Mutating a minibinder against a bacterial DUF2695 protein

A phenylalanine stood out at this site on the target, a bacterial DUF2695 domain-containing protein, offering a hydrophobic ring on a surface rich in aspartate and glutamate. All complexes described here were modeled, and all binding outcomes were predicted from them rather than measured.

Target sequence: MNQTDNKKMRQHYKDLQRQAFESSLPMARELFLDLFDYLNEQSETTGCNHDFSLTEQFLRDKQVNNVEEVLEFLRENGGYCDCEVIFNVEEKFEE

Starting binder, 88 residues: SPNISPAKAERLARIMMEFLAHNSMSEAYRLIMQLLKREVDSFEDQIAVLEEAEEMIIAAGGDTPRGKRDLKVIRAALRGVRRLLAKQ

Predicted complex (target, then binder):
Amino acid sequence: MNQTDNKKMRQHYKDLQRQAFESSLPMARELFLDLFDYLNEQSETTGCNHDFSLTEQFLRDKQVNNVEEVLEFLRENGGYCDCEVIFNVEEKFEE
Amino acid sequence: SPNISPAKAERLARIMMEFLAHNSMSEAYRLIMQLLKREVDSFEDQIAVLEEAEEMIIAAGGDTPRGKRDLKVIRAALRGVRRLLAKQ
């Protein structure tokens, strides 16, 4: 298998992983982006409580119906508190 | 385009390195964002300072556990500022 074929295979695999990730989202991608903006803004004035306090507040304010499913998605992606959402989960939304 | 002088960018990036060295990830992140808001007028210039800090961490050993931790903080800040730039 030559270098061109290897590059095409790696790109195909990345496309499949991205599609699987997008299919797994428990709420709209844009709402996650708004969550990250909210958490980034709050981190300038608020220390980390090592819980989901700010994330839960955001989800309730946006009237999200499946809060526990969203929190579990965050945990599955490395976010066990508001700070880890910024450090670990947000990067998975990069393209 | 960034307008910040290289000397100012380097000075601010070294201050960020001190924040990273002496604080938890969340505290360093907060101090970094506060520093940028106080000292740097434009998001483009804030990105330039953060990229300088990123280069410093890589040069100091980006693959080490400490370097990986510091890069997570700086890259989170880069993501945040880049999103603000895109929205203005």

In this first baseline, binder Met25, Tyr29, Val73 and Ala76, from helices 2 and 4, surrounded that ring, target Phe87. Farther out, binder lysines and arginines paired with target Asp37, Glu44, Glu90, Glu91 and Glu94.

The A76L variant was compared with the baseline, and its predicted binding was far worse. Binder Ala76, in helix 4, had rested against target Phe87, whereas the leucine variant could not be placed reliably. The space beside the ring probably suited a methyl group and little more, and alanine stayed.

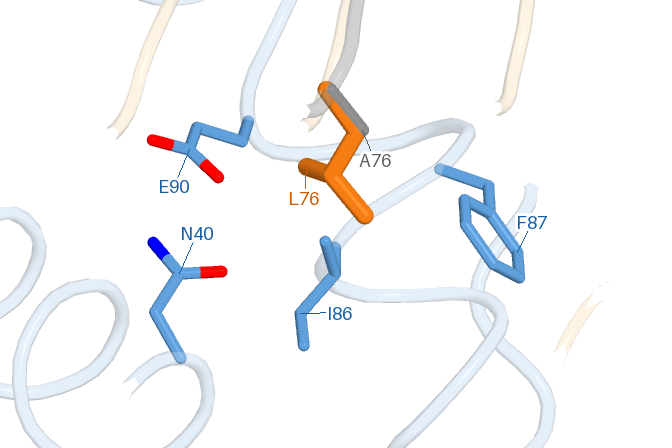
A76L laid onto the earlier design's pose, with the old side chain gray, the new one orange, and target Asn40, Ile86, Phe87 and Glu90 blue. Dashes in these pictures mark polar contacts in a single prediction; the text follows the consensus of the predictions, so the two can differ.

With R30Y, predicted binding suffered. Binder Arg30, in helix 2, had lain against target Glu44, while tyrosine met Ser43, Thr45 and Thr46 instead. Binder Ala76 also reached target Ile86. These new contacts perhaps could not repay the loss of positive charge near an acidic surface, and arginine was retained.

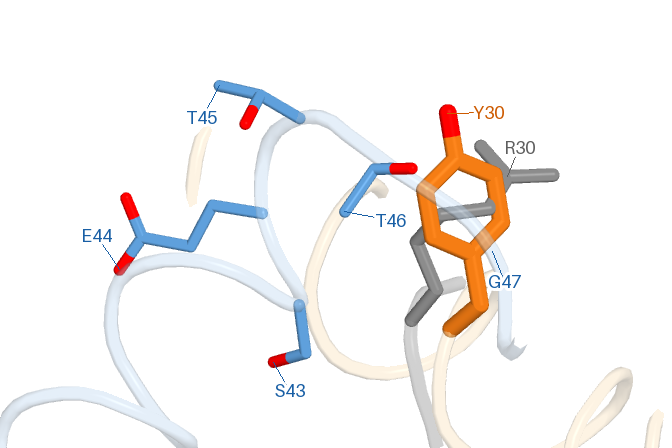
R30Y beside the target stretch from Ser43 to Gly47.

I counted Y29K a predicted winner, and it became the baseline. At this helix 2 position, lysine kept tyrosine's hydrogen bond to target Asn40 and its contact with Ile86 and Phe87, giving up Ser43. Binder Arg83 also settled against target Asp37. Lysine plausibly fitted because its slender hydrocarbon stem could follow the hydrophobic patch while its charged tip met polar groups.

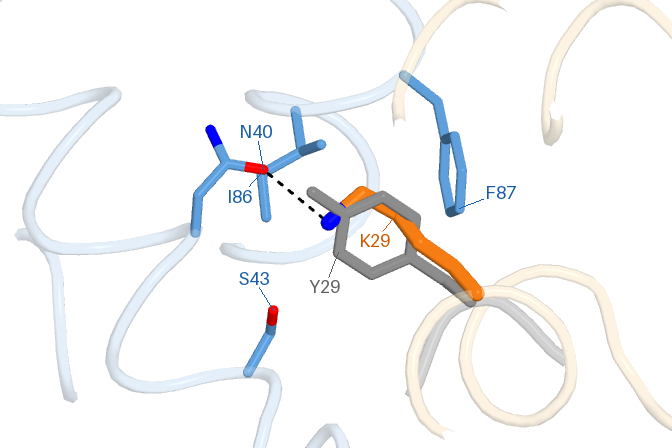
Y29K with target Asn40, Ser43, Ile86 and Phe87.

R83Y was worth a look because it greatly impaired predicted binding. Binder Arg83, in helix 4, had formed a salt bridge with target Asp37, which a neutral tyrosine could not supply. The variant had no dependable modeled arrangement, so its new contacts were unknown, and it was dropped.

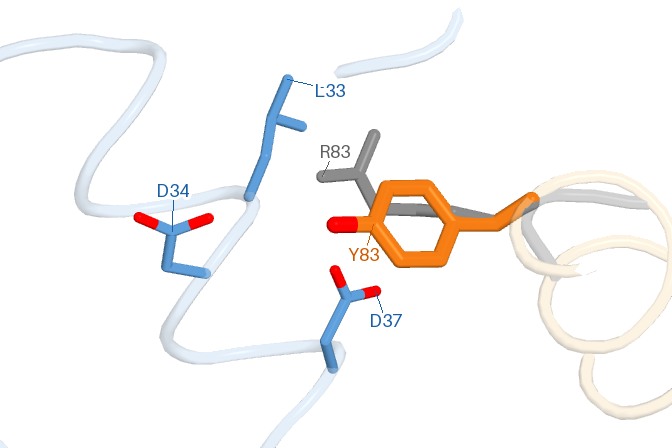
R83Y laid onto the earlier design's pose, near target Leu33, Asp34 and Asp37.

Between the pair K29R and V73L and the baseline, the predicted advantage went heavily to the baseline. Binder Arg29 hydrogen-bonded to target Asn40 and Ser43 but lost lysine's contact with Ile86. In helix 4, Leu73 pressed on target Phe87, which valine had only grazed. Binder Lys72 lost its salt bridge to target Glu91, and binder Arg79 its contact with Glu90. Crowding around Phe87 was a possible cause, though neither mutation could be blamed alone.

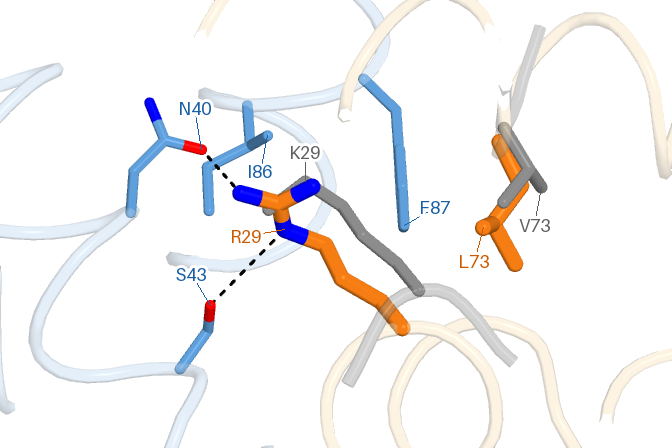
K29R and V73L with target Asn40, Ser43, Ile86 and Phe87.

The variant carrying S26H and Q34N, both in helix 2, was weighed against the baseline, and its computed binding was better. Binder Ser26 had only brushed target Cys48, Cys83 and Phe87. Histidine nestled against Ser43, Gly47, Cys48 and Cys83 and hydrogen-bonded to the Thr46 backbone. Binder position 34 skimmed target Glu44 before and after. Filling space beside the target loop seemed the likelier explanation, but the mutations were never separated, and both were carried forward.

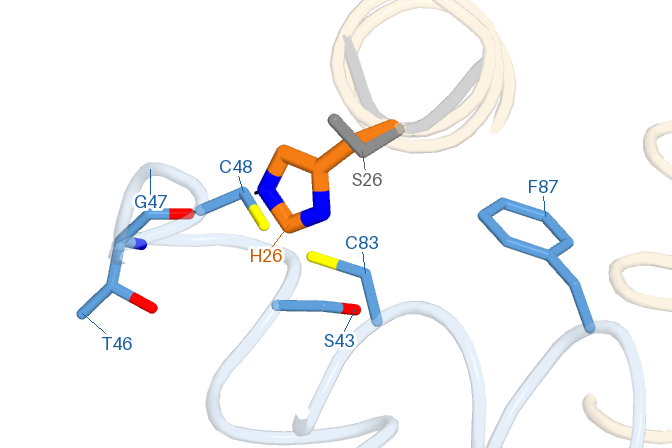
S26H with target Ser43, Thr46, Gly47, Cys48, Cys83 and Phe87.

As for G80H, predicted binding improved, and the mutation joined the baseline. Binder Gly80, in helix 4, had made no lasting contact, whereas histidine reached target Asn40. Elsewhere, binder Lys29 gained a hydrogen bond to target Ser43, binder Met33 met Glu44, and binder Lys72 bonded to the Phe87 backbone. Replacing glycine may have both filled a gap and steadied the helix.

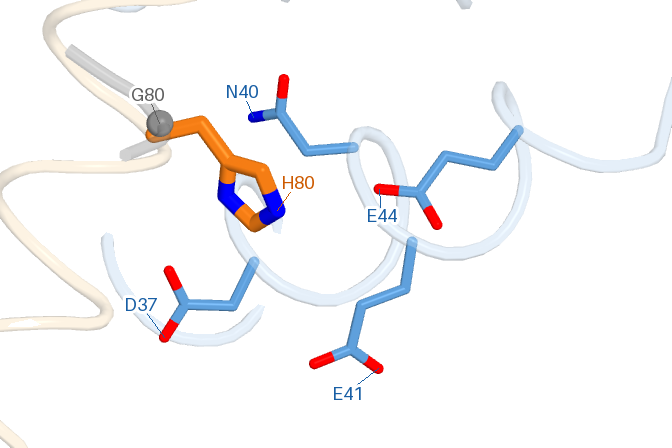
G80H with target Asp37, Asn40, Glu41 and Glu44.

I called A21R with A53V neutral for predicted binding. These binder positions, in helices 1 and 3, made no persistent contact with the target before or after, which probably explained the indifference. Neither mutation was kept.

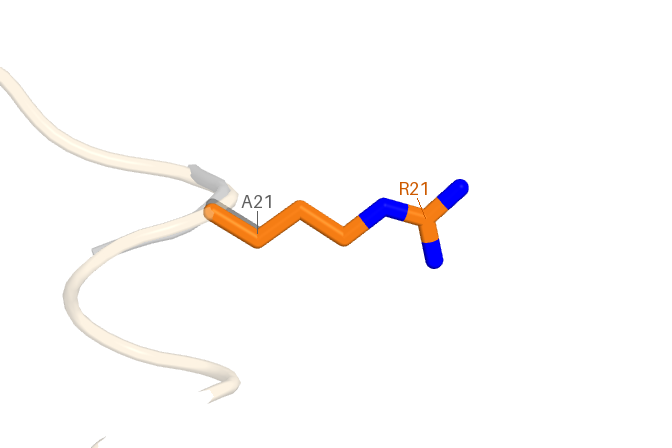
A21R, with no target residue near enough to draw.

M25I with R83N deserved attention because it sharply weakened predicted binding. In helix 2, binder Ile25 touched target Phe87 as methionine had. Binder Arg83 had by now been lying against target Leu33 and Asp37 and forming salt bridges with Asp34 and Asp37. Asparagine exchanged all this for a hydrogen bond to Glu90, with which binder Arg79 also gained a salt bridge. The lost charge pairs looked the likelier cause, though isoleucine could have contributed, and both mutations were discarded.

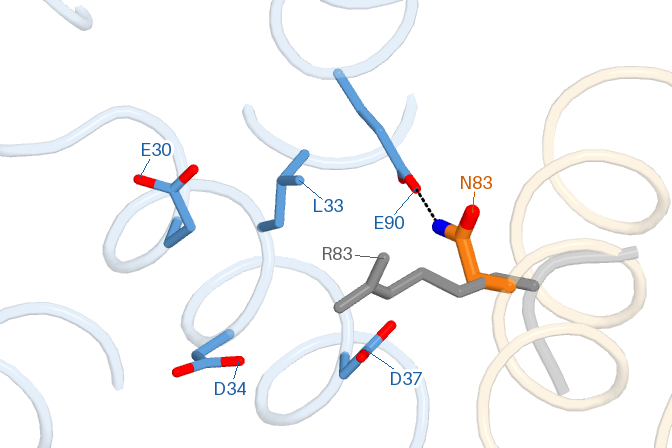
R83N with target Glu30, Leu33, Asp34, Asp37 and Glu90.

In R83K versus the baseline, the prediction favored the baseline. Lysine preserved the salt bridge to target Asp37 but lost Asp34 and Leu33, although binder Arg79 again paired with Glu90. Charge alone seemed insufficient, probably because arginine's longer reach and broad guanidinium group let it span neighboring aspartates.

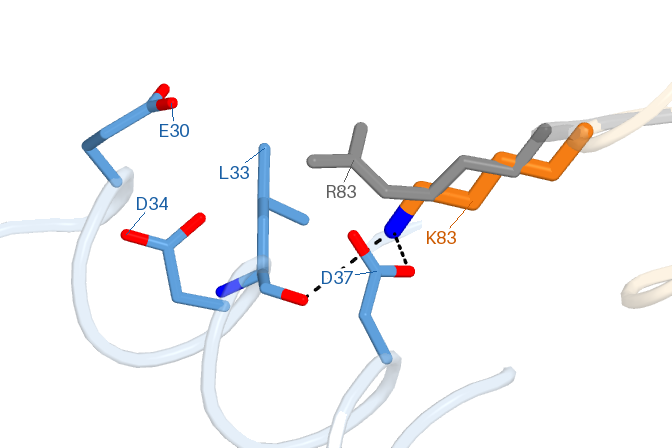
R83K with target Glu30, Leu33, Asp34 and Asp37.

The variant combining K37Q and R79H was assessed, and its predicted binding was worse than the baseline's. In helix 2, binder Gln37 reduced a salt bridge with target Glu44 to a hydrogen bond. In helix 4, His79 hydrogen-bonded to target Glu90 and Glu94 but lacked arginine's Glu94 salt bridge, Glu91 contact and bond to the Ile86 backbone. Binder Arg83 also lost Asp34. Removing positive charge plausibly hurt, though each mutation's share was unknown, and neither was adopted.

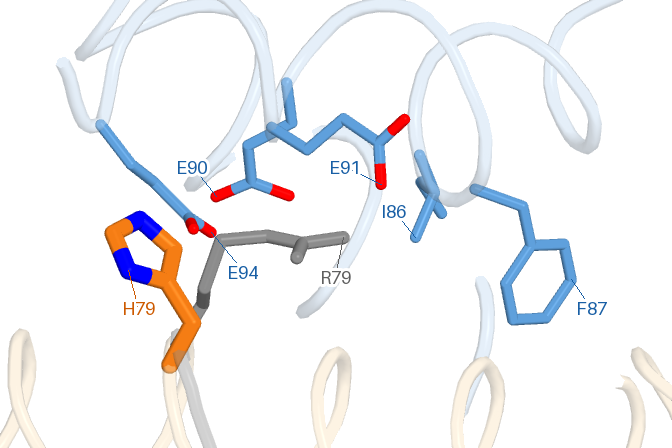
R79H with target Ile86, Phe87, Glu90, Glu91 and Glu94.

In the case of R79F, modeled binding declined. Phenylalanine lay against target Leu33, Glu90, Phe93 and Glu94, but could not reproduce arginine's salt bridge or backbone hydrogen bond. Binder Lys29 also lost its bond to Ser43, and binder Arg83 its close fit against Asp37. Hydrophobic contact appeared a poor trade among these glutamates, and Arg79 stayed.

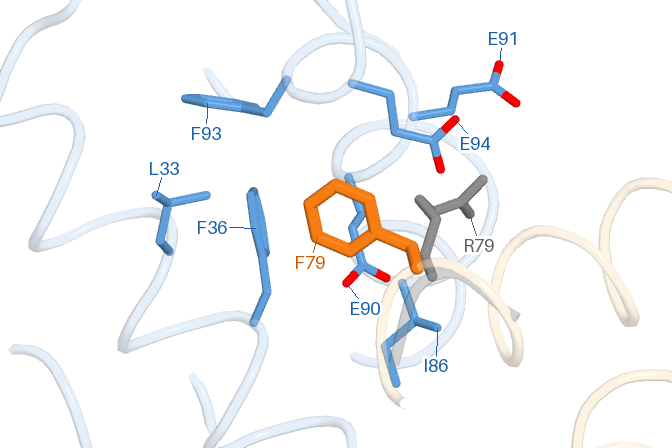
R79F with target Leu33, Phe36, Ile86, Glu90, Glu91, Phe93 and Glu94.

I rated N34K with H80Y about even with the baseline in predicted binding. Binder Asn34 had by then been hydrogen-bonding to the backbone of target Glu44, while lysine found no stable partner. Binder Tyr80 kept histidine's Asn40 contact and added a hydrogen bond to Glu44, but binder Arg83 lost its Asp34 salt bridge and snug contact with Asp37. Gains and losses may have canceled, and the baseline stood.

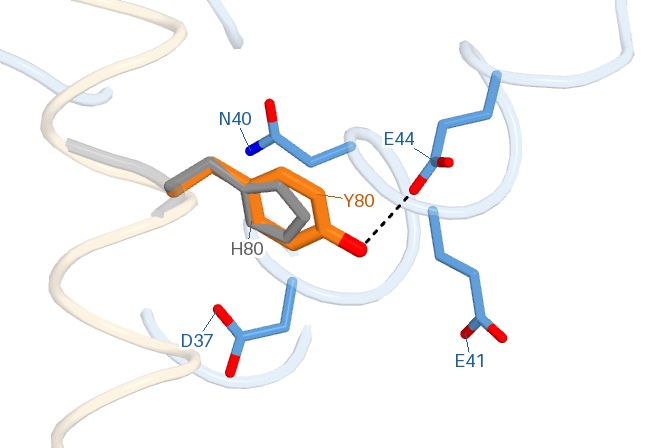
H80Y with target Asp37, Asn40, Glu41 and Glu44.

R83F merited a look because it severely reduced predicted binding. The ring still leaned on target Asp37, but the salt bridges and the Leu33 contact were gone. Covering a carboxylate with a nonpolar group probably added a penalty of its own, and the variant was set aside.

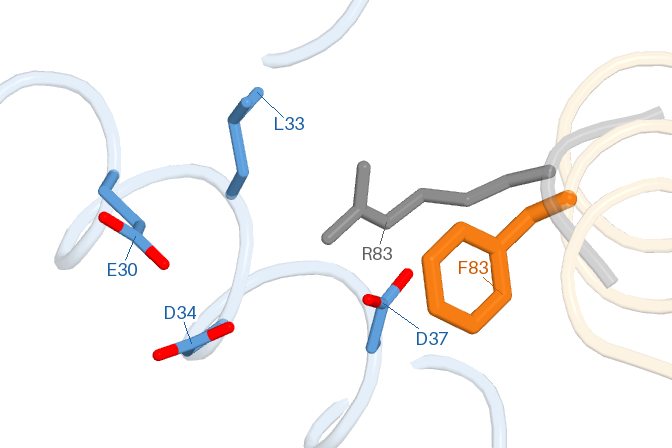
R83F with target Glu30, Leu33, Asp34 and Asp37.

With K29Y set against the baseline, the predicted advantage remained with the baseline. The restored tyrosine still met target Asn40, Ser43 and Phe87, but lacked lysine's Ser43 hydrogen bond and Ile86 contact. Binder Met33 also parted from Glu44. The preference for lysine thus survived the changes made around it.

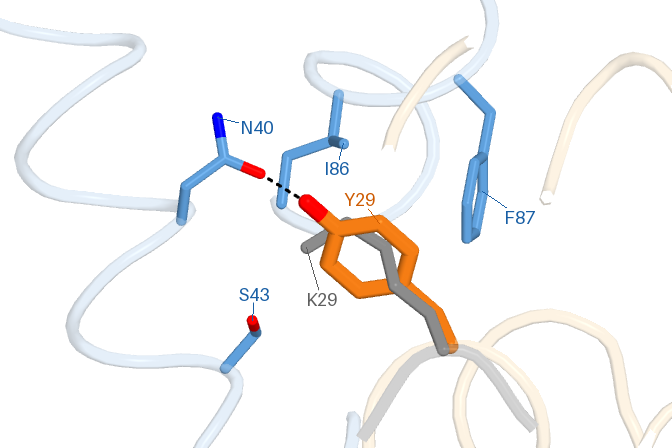
K29Y with target Asn40, Ser43, Ile86 and Phe87.

The R83A variant was compared with the baseline, and its expected binding was worse. Alanine scarcely reached target Asp37 and gave up arginine's other contacts. Binder Lys72 lost its bond to the Phe87 backbone, while binder Arg79 gained a Glu90 salt bridge. Arginine stayed, but trimming it had cost less than substituting a ring, suggesting that ill-suited bulk was worse than empty space.

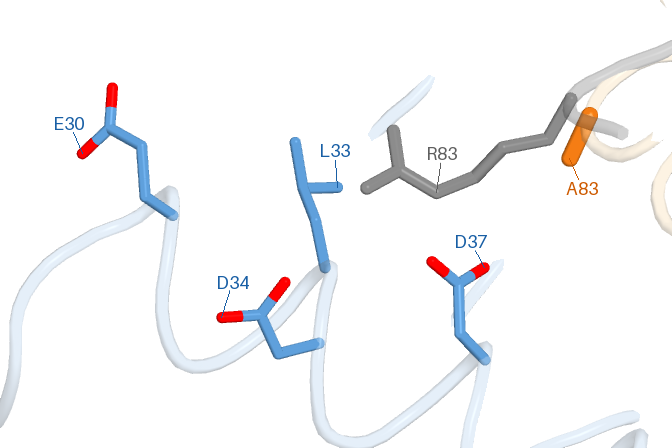
R83A with target Glu30, Leu33, Asp34 and Asp37.

The best design overall carried S26H, Y29K, Q34N and G80H. It had a confidently modeled interface and was predicted to bind far better than the start.

Final sequence: SPNISPAKAERLARIMMEFLAHNSMHEAKRLIMNLLKREVDSFEDQIAVLEEAEEMIIAAGGDTPRGKRDLKVIRAALRHVRRLLAKQ

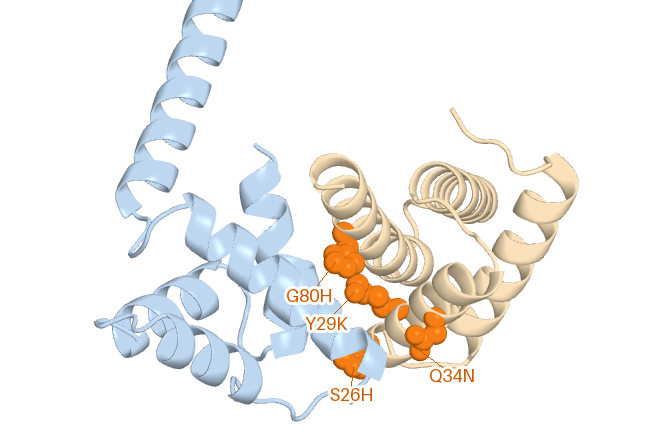
The whole final complex, with the target pale blue, the binder pale orange, and side chains that differ from the start as orange spheres.

The predictions favored a binder that enclosed target Phe87 without crowding it, using Met25, a slender Lys29 and a small Ala76. They also favored histidine at binder position 26 against the target loop, tested only alongside Asn34, and a side chain at position 80 that reached target Asn40. Around this center they favored positive charge: binder Lys37 for target Glu44, Lys72 for Glu91, Arg79 for Glu94, Lys87 for Asp37 and, most clearly, Arg83 for Asp34 and Asp37. They disfavored leucine at binder position 76, tyrosine at 29 or 30, Arg29 combined with Leu73, and every replacement tried for Arg79 or Arg83, especially aromatic rings at 83.